# Side-chain swaps in an antibody Fv against a Pseudomonas PilZ domain-containing protein

The target is a PilZ domain-containing protein from Pseudomonas: MSEHRKSFRIKITHDSFGECLGETRNLSPTGVYVQHPRLASLPKGAVVYGQVQDLPTGAPRVRMEVVTVDAEGIGLRYL

The starting Fv, with each chain numbered sequentially, is: VH: QVQLVQSGAEVKKPGASVKVSCKAFGYTSTNYAIHWVRQAPGQGLEWVGWILTKNGNTNYAQKFQGRVTMTRDTSISTAYMELSRLRSDDTAVYYCARDNSLTASIEIWGQGTMVTVSS VL: DIQMTQSPSSVSASVGDRVTIACRASESVSFFLNWYQQRPGKAPQLLIYAADNLQSGVPSRFSGSGSGTDFTLTINSLQPEDFATYYCQQNRKLPFTFGGGTKLEIK

Co-folded model of the target and the binder:
Amino acid sequence: MSEHRKSFRIKITHDSFGECLGETRNLSPTGVYVQHPRLASLPKGAVVYGQVQDLPTGAPRVRMEVVTVDAEGIGLRYL
Amino acid sequence: QVQLVQSGAEVKKPGASVKVSCKAFGYTSTNYAIHWVRQAPGQGLEWVGWILTKNGNTNYAQKFQGRVTMTRDTSISTAYMELSRLRSDDTAVYYCARDNSLTASIEIWGQGTMVTVSS
Amino acid sequence: DIQMTQSPSSVSASVGDRVTIACRASESVSFFLNWYQQRPGKAPQLLIYAADNLQSGVPSRFSGSGSGTDFTLTINSLQPEDFATYYCQQNRKLPFTFGGGTKLEIK
Repeated sequence: MSEHRKSFRIKITHDSFGECLGETRNLSPTGVYVQHPRLASLPKGAVVYGQVQDLPTGAPRVRMEVVTVDAEGIGLRYL
Repeated sequence: QVQLVQSGAEVKKPGASVKVSCKAFGYTSTNYAIHWVRQAPGQGLEWVGWILTKNGNTNYAQKFQGRVTMTRDTSISTAYMELSRLRSDDTAVYYCARDNSLTASIEIWGQGTMVTVSS
Repeated sequence: DIQMTQSPSSVSASVGDRVTIACRASESVSFFLNWYQQRPGKAPQLLIYAADNLQSGVPSRFSGSGSGTDFTLTINSLQPEDFATYYCQQNRKLPFTFGGGTKLEIK
């Protein structure tokens, strides 16, 4: 059942690495979890920009805040 | 054009330590990781660890935890890997390599440093 | 750790042949799969990133496919410079493990 959830490639921008391509999980109207180990170096409260890459119509560049951090990635809320 | 140049070959006895340097040449930013990958003679590639150049954060493969230290000096564009308590099965070519932060794929490789551990 | 299994371990082929090389991950690595070429006596070089994206400067006869656990590198119309060892690598979870390699030899 969890295999039915769409995951997307998302480009995360932050000064500490420039750009990082991650994988979305739990994309929702209020936030998203993005998986990539490089992102785990970000502190809670960091501001990033995210842009989903897999949409044929394109996607906006969205400002987000890190609300959770674990070994695999970051949880983000939209700002 | 970015190029990574590593320090020269080393011959060590068991129990010693080795420190390999990896200097970046060309116009570069600090928004990348330096990976260290080794290859024992006639064998495949083995990921040792990485260091995030901007902040110095590291992660090591479990088998090297406690024996390897990766550092960098951004003022001279140089990364280092030190491996301690050497044993004969550490004999390998050690590569440093720079990734692309967007993809985390390893794009630029040093020439490799042969480390031979023998009594 | 995610184990990466390559098959075959070696393959013998002729210039002009089409060769496929398989890579299987012990758990899903999604699209986080890279392919490298290593010519004898040389450092590896990146061929494919994110499963199916051709690195800049790599000839179009190389292509990658797959997602999740099963991936394939295809080389169409082999050239003399393609005789090398090929490695897959996952970069979804640390440590970023390599496959055991596939040696491509001249028949």

All structures and binding outcomes described here are computed predictions, and none comes from an experiment.

## The heavy-chain loops and the light-chain rim

Assuming the binder acquires alanine in place of heavy Trp50 and tryptophan in place of heavy Ser101, the complex is predicted to be far less stable. In the starting design both residues lie against target Arg38, and the serine hydrogen-bonds to the backbone of target Phe17 and Glu19. The mutant cannot be placed reliably. Lost aromatic packing or crowding at the serine site could be responsible, and the starting design remains the parent.

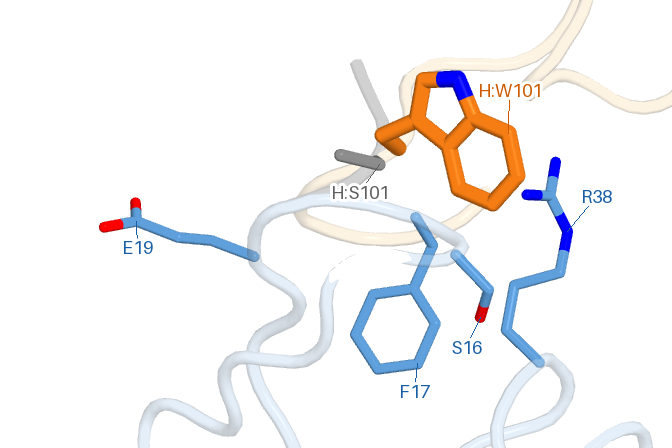
Tryptophan in place of heavy Ser101, with the old side chain in gray, the new one in orange, and target Ser16, Phe17, Glu19 and Arg38 in blue. Throughout, dashed lines are the polar contacts of just the one model drawn; the text follows the consensus of the predictions, so the two can differ.

Asparagine in place of heavy Leu52 with isoleucine in place of heavy Thr53, when compared with the parent, produces tighter predicted binding. The leucine only grazes target Arg38 and Ser41, whereas the asparagine hydrogen-bonds to the backbone of target Ser16. Heavy position 53 has no steady contact in either form. Nearby, heavy Asn31 gains packing with target Gly18, and heavy Lys54 with target Asp15. An amide plausibly suits this loop backbone, although neither swap is tested alone. Both are carried forward.

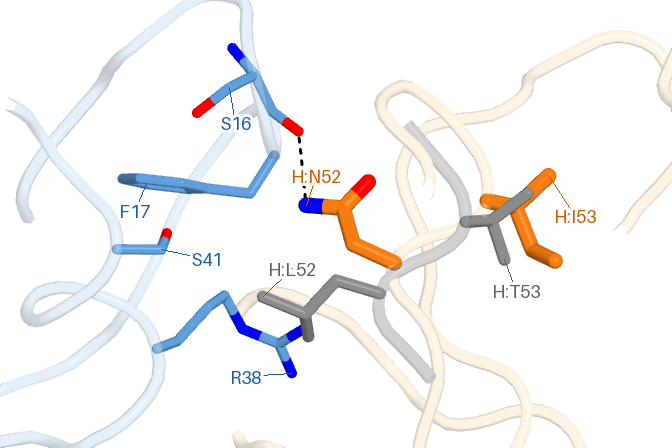
Asparagine in place of heavy Leu52 and isoleucine in place of heavy Thr53, with target Ser16, Phe17, Arg38 and Ser41.

Tyrosine in place of light Phe31 is computed to be strongly unfavorable. The phenylalanine rests against target Arg9, Leu21 and Glu23, while the mutant has no dependable binding geometry. Since the only addition is a hydroxyl, the ring's surroundings in this parent may offer too little room, or no suitable partner, for a polar tip. The parent is kept.

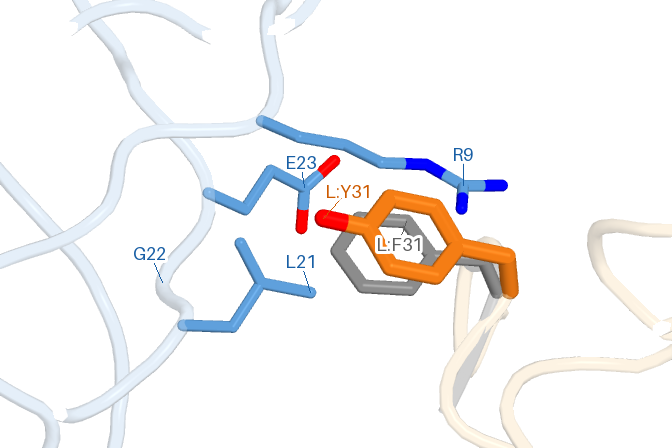
Tyrosine in place of light Phe31, laid onto the parent's pose, with target Arg9, Leu21, Gly22 and Glu23.

The verdict on glycine in place of heavy Ser101 and asparagine in place of light Lys93 is greatly reduced predicted binding. Glycine gives up the serine's hydrogen bonds to target Phe17, Glu19 and Arg38. The asparagine bonds to target Gln35 but forfeits the lysine's salt bridge with target Glu72. Either loss could outweigh the new bond, and neither swap is retained.

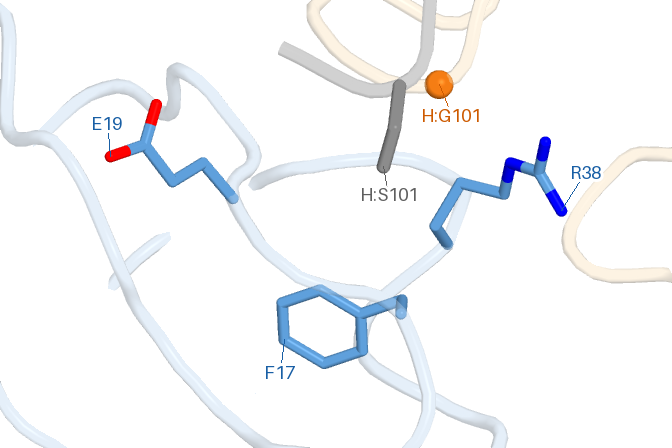
Glycine in place of heavy Ser101, with target Phe17, Glu19 and Arg38.

## Around target Pro37 and the Leu21 strand

With aspartate in place of light Leu94, the modelled interface is likely far worse than the parent's. The leucine covers target Pro37, and no clear docking emerges for the mutant. A proline ring offers a carboxylate neither a countercharge nor a hydrogen-bond donor, so the cost of shedding water probably goes unpaid. Leucine stays.

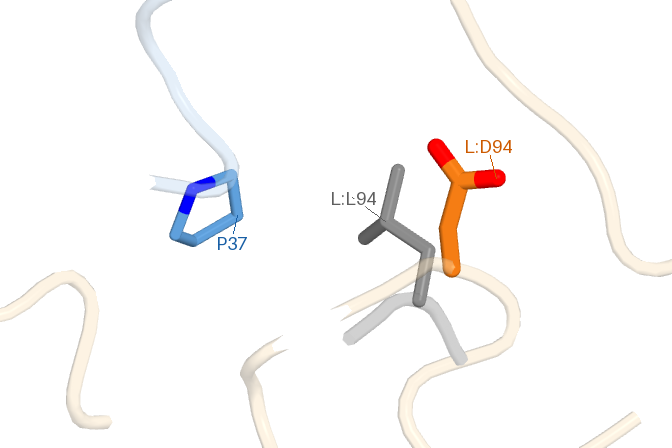
Aspartate in place of light Leu94, beside target Pro37.

It seems from the prediction that the mutant with tyrosine in place of both light Phe31 and light Asn53 binds much less strongly than the parent. The phenylalanine contacts target Arg9, Leu21 and Glu23, while the asparagine only brushes that arginine. The mutant's placement is uncertain. The swap at light position 31 is already damaging alone in this parent, and the second tyrosine does not rescue it.

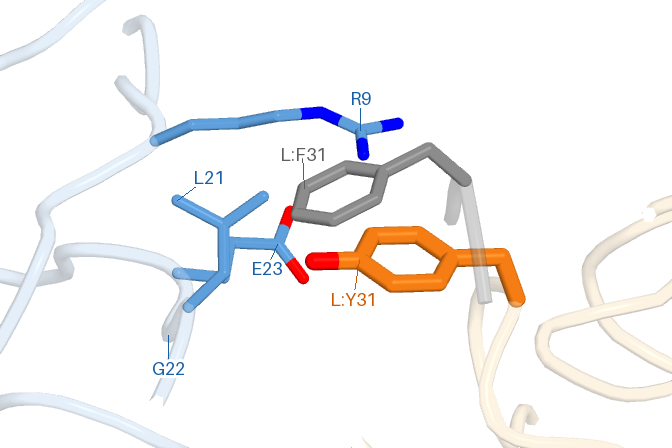
Tyrosine in place of light Phe31, with target Arg9, Leu21, Gly22 and Glu23.

If the binder takes tyrosine in place of heavy Asn100 and isoleucine in place of light Phe32, the complex is expected to be much less stable. The asparagine scarcely reaches target Arg38, but the phenylalanine spans target Gly22, Glu23 and His36. No trustworthy arrangement is found for the mutant. A flat ring may cover the surface over a glycine better than a branched chain does, though the bulky tyrosine could also contribute.

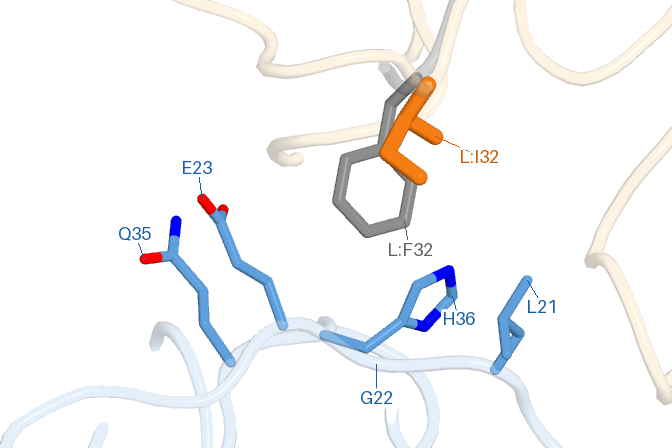
Isoleucine in place of light Phe32, laid onto the parent's pose, with target Gly22, Glu23 and His36.

Isoleucine in place of heavy Leu102, set against the parent, gives far looser predicted binding. The leucine nestles among target Lys11, Glu19, Cys20 and Leu21, and its backbone pairs with that of target Glu19 and Leu21. The mutant has no well-defined position on the target. Because the two side chains are isomers, shape is the likely cause: branching next to the main chain may disturb both packing and backbone pairing.

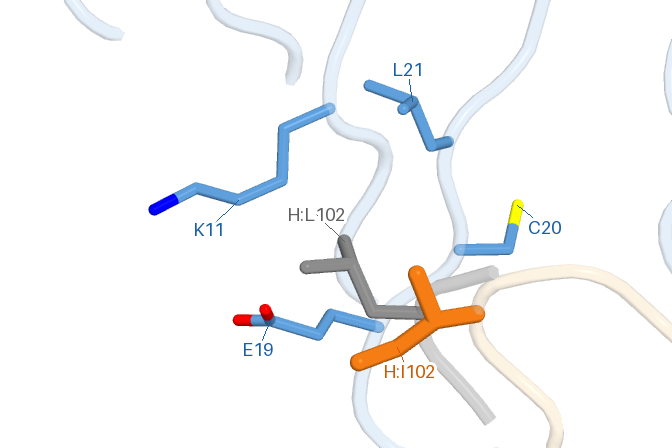
Isoleucine in place of heavy Leu102, with target Lys11, Glu19, Cys20 and Leu21.

Tryptophan in place of heavy Ala104, paired with lysine in place of light Ser30, is predicted to be highly unfavorable. The alanine lightly touches target His36 and Arg38, and the serine hydrogen-bonds to target Glu23. The mutant's contacts cannot be assigned with confidence. Lysine could in principle pair with the glutamate, so crowding by the indole is a reasonable but unproven explanation. The parent is unchanged.

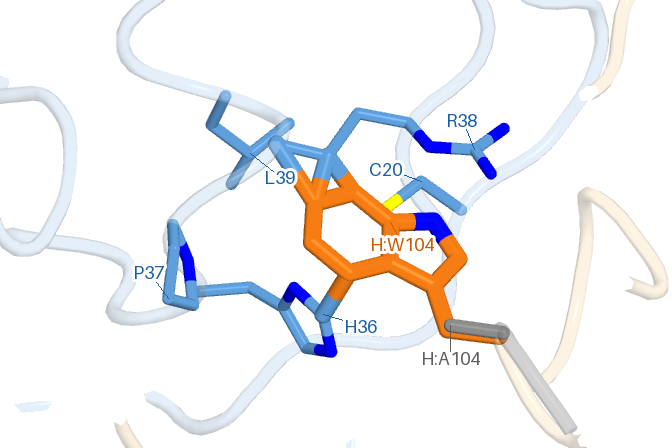
Tryptophan in place of heavy Ala104, with target Cys20, His36, Pro37 and Arg38.

## The edges near target Gln35 and Arg9

For serine in place of heavy Tyr32 and leucine in place of light Arg92, the computed verdict is improved binding. The tyrosine has no steady contact, and the serine just reaches target Arg38. Leucine exchanges the arginine's salt bridge with target Glu23 and hydrogen bond with target Gln35 for packing against that glutamine. Light Phe32 gains contact with target Leu21, and the light Asn91 backbone bonds to target His36, although heavy Asn52 loses its bond to target Ser16. Closer seating of the light chain may repay these losses. Both swaps enter the parent.

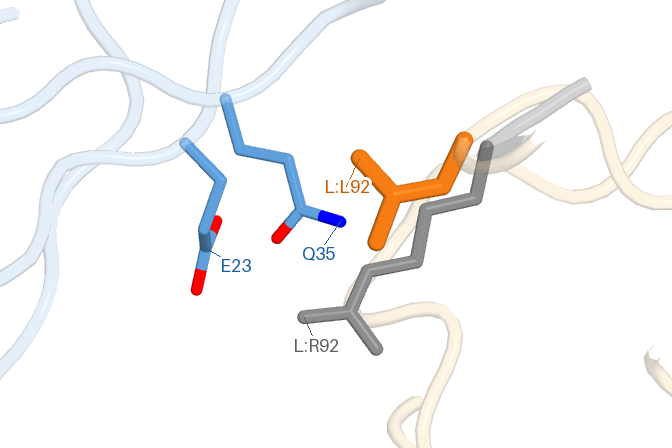
Leucine in place of light Arg92, with target Glu23 and Gln35.

With histidine in place of heavy Asn31 and arginine in place of light Leu92, the modelled interface is likely worse than the parent's. Histidine keeps the contact with target Phe17 and adds hydrogen bonds to the backbone of target Asp15 and Gly18. Arginine recovers its bonds to target Glu23 and Gln35. However, the contacts just gained by light Phe32 and Asn91 disappear, which suggests that their fit matters more than the added polar bonds. Neither swap is kept.

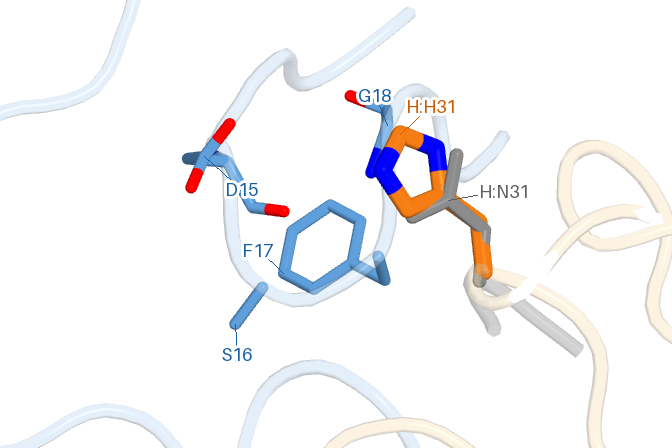
Histidine in place of heavy Asn31, with target Asp15, Ser16, Phe17 and Gly18.

The mutant with glutamine in place of light Ala50 appears, in the model, to bind more strongly than the parent. Alanine hardly reaches target Arg9, whereas glutamine hydrogen-bonds to it and lies against target Leu21. Light Phe32 also gains contact with that arginine, while heavy Ser101 loses its bond to target Glu19. The longer, neutral side chain probably helps by bridging a gap and offering the arginine an acceptor. This swap is carried forward.

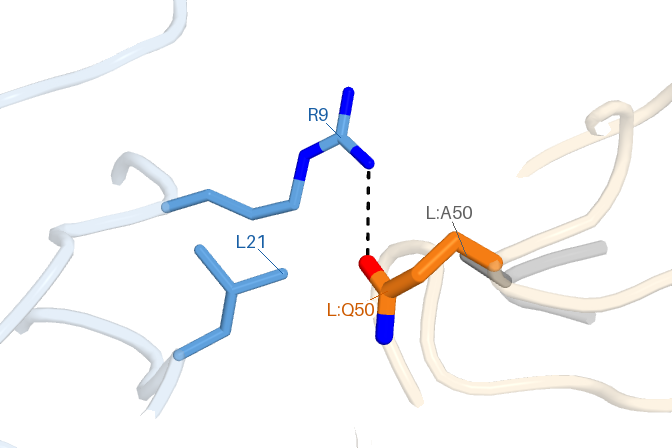
Glutamine in place of light Ala50, with target Arg9 and Leu21.

## The third heavy-chain loop and its neighbors

Given methionine in place of heavy Leu102 and tyrosine in place of light Phe96, the complex is predicted to be far less stable. Methionine still touches target Glu19 and Leu21, but loses packing with target Lys11 and Cys20 and the backbone bond to target Glu19. Tyrosine meets target Pro37 as phenylalanine does. The contacts point toward a poorer fit by methionine, without excluding a cost from the hydroxyl.

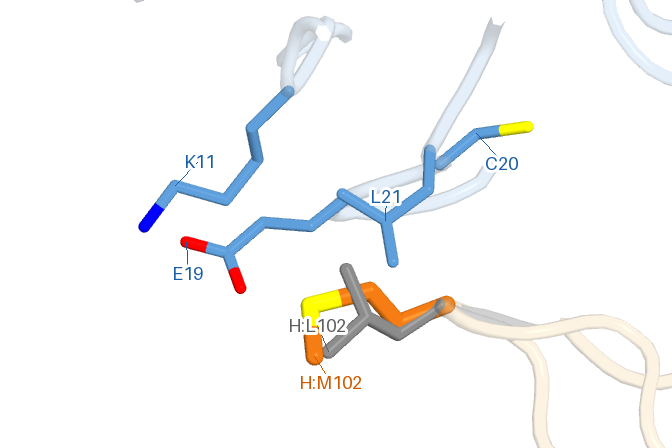
Methionine in place of heavy Leu102, with target Lys11, Glu19, Cys20 and Leu21.

Glutamine in place of heavy Ser101 with asparagine in place of light Phe31 produces much looser predicted binding than the parent's. Glutamine bonds to the target backbone at Glu19 instead of Phe17, and asparagine engages target Glu23 where the ring lay on target Arg9. The binder shifts, and heavy Leu102 loses packing with target Lys11 and Leu21 and its backbone bond to target Glu19. The new polar contacts apparently cannot offset this displacement.

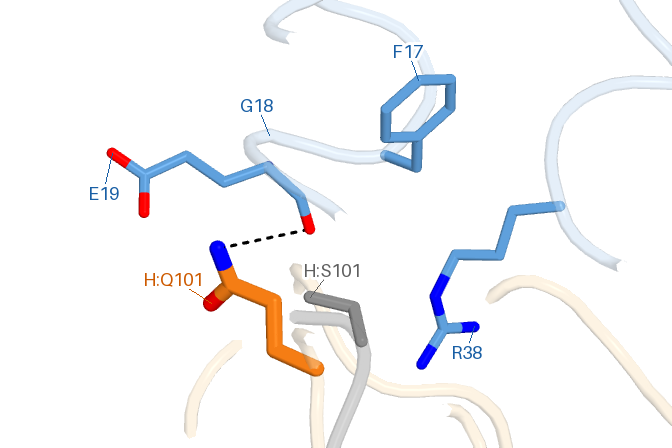
Glutamine in place of heavy Ser101, with target Phe17, Gly18, Glu19 and Arg38.

Isoleucine in place of heavy Thr103, together with serine in place of light Phe32, is modelled as very unfavorable. The threonine only skims target Leu21, whereas the phenylalanine covers target Arg9, Leu21, Gly22 and His36. The prediction settles on no convincing complex. Removal of the broad ring is the likelier cause, consistent with the earlier mutant carrying isoleucine there, although neither isolates it.

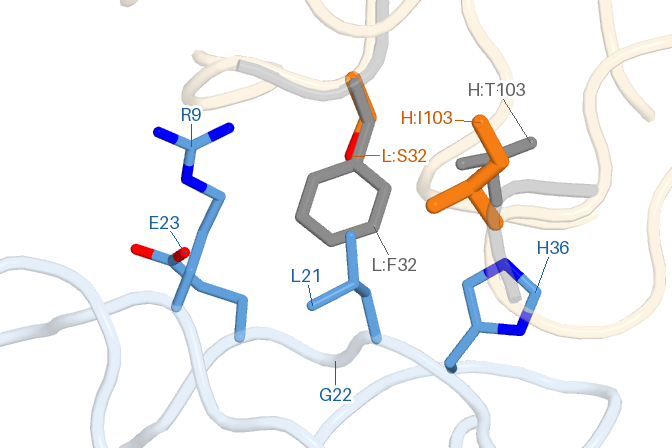
Serine in place of light Phe32 and isoleucine in place of heavy Thr103, laid onto the parent's pose, with target Arg9, Leu21, Gly22 and His36.

The verdict on aspartate in place of heavy Asn57 and methionine in place of light Lys93 is sharply reduced predicted binding. Aspartate loses a marginal contact with target Ser41. Methionine still lies against target Glu72 but cannot form the salt bridge, and the binder moves, separating heavy Leu102 from target Lys11. Both mutants that neutralize light position 93 fare poorly, suggesting a role for its charge, though each carries a second swap.

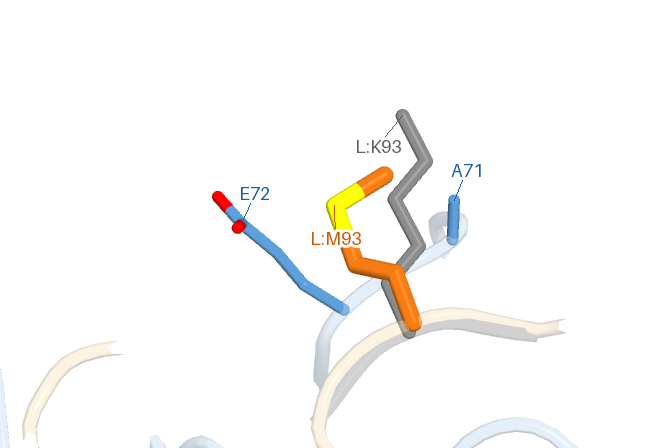
Methionine in place of light Lys93, with the parent laid onto the new pose, beside target Ala71 and Glu72.

With arginine in place of light Phe32 and glycine in place of light Leu94, the computed interface is likely far worse than the parent's. Arginine bonds to the backbone of target Leu21 and touches target His36 and Pro37, but lacks the ring's packing with target Arg9 and Gly22. Glycine loses the leucine's contact with target Pro37. The binder repositions and heavy Leu102 loses part of its hold, so the lost nonpolar surfaces may help orient both chains.

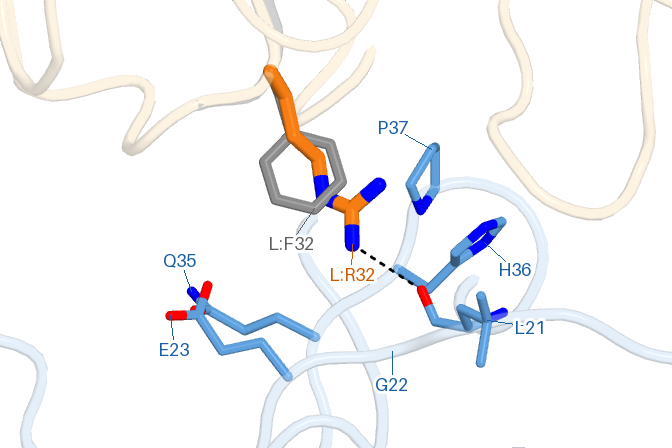
Arginine in place of light Phe32, with the parent laid onto the new pose, near target Leu21, Gly22, His36 and Pro37.

It seems that the mutant with tyrosine in place of both light Phe31 and light Leu92 binds less strongly than the parent in the model. Light Tyr92 retains packing with target Gln35 and adds hydrogen bonds to it and to target Glu23. Light Tyr31, however, only grazes target Arg9, and light Phe32 loses contact with that arginine. Weaker packing there may explain the decline. The penalty is milder than in earlier mutants with light Tyr31, so its cost probably depends on its neighbors. The parent is kept.

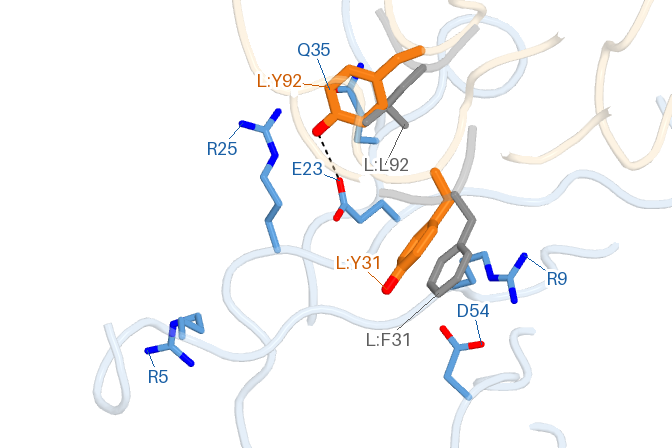
Tyrosine in place of both light Leu92 and light Phe31, with target Arg9, Glu23 and Gln35.

## The interface as a whole

The best design has asparagine in place of heavy Leu52, isoleucine in place of heavy Thr53, serine in place of heavy Tyr32, leucine in place of light Arg92 and glutamine in place of light Ala50. Its interface is confidently modelled, and its predicted binding is far better than the starting design's.

Its sequence is: VH: QVQLVQSGAEVKKPGASVKVSCKAFGYTSTNSAIHWVRQAPGQGLEWVGWINIKNGNTNYAQKFQGRVTMTRDTSISTAYMELSRLRSDDTAVYYCARDNSLTASIEIWGQGTMVTVSS VL: DIQMTQSPSSVSASVGDRVTIACRASESVSFFLNWYQQRPGKAPQLLIYQADNLQSGVPSRFSGSGSGTDFTLTINSLQPEDFATYYCQQNLKLPFTFGGGTKLEIK

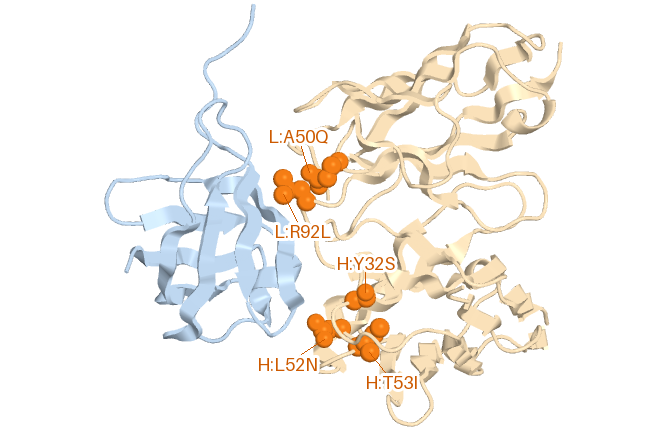
The whole final complex, with the target in pale blue, the binder in pale orange and the side chains that differ from the start as orange spheres.

The predictions favor leucine at heavy position 102, packed and backbone-paired along the target strand from Glu19 to Leu21, beside a small hydrogen-bonding serine at heavy 101. Heavy Trp50 and Asp99 meet target Arg38, while heavy Lys54 bonds to the target backbone at Asp15 and Ser16.

On the light chain, they favor phenylalanines at 31 and 32, glutamine at 50 reaching target Arg9, lysine at 93 opposite target Glu72, and nonpolar side chains at 94 and 96 over target Pro37. Leucine appears preferable at light 92, although among the retained swaps only the glutamine is shown to help alone.

The clearest things to avoid are isoleucine at heavy 102, aspartate at light 94 and tyrosine at light 31. Paired swaps also argue against bulk at heavy 101 or 104 and against removing the ring at light 32. Added polar bonds tend to be favored only where the central packing survives.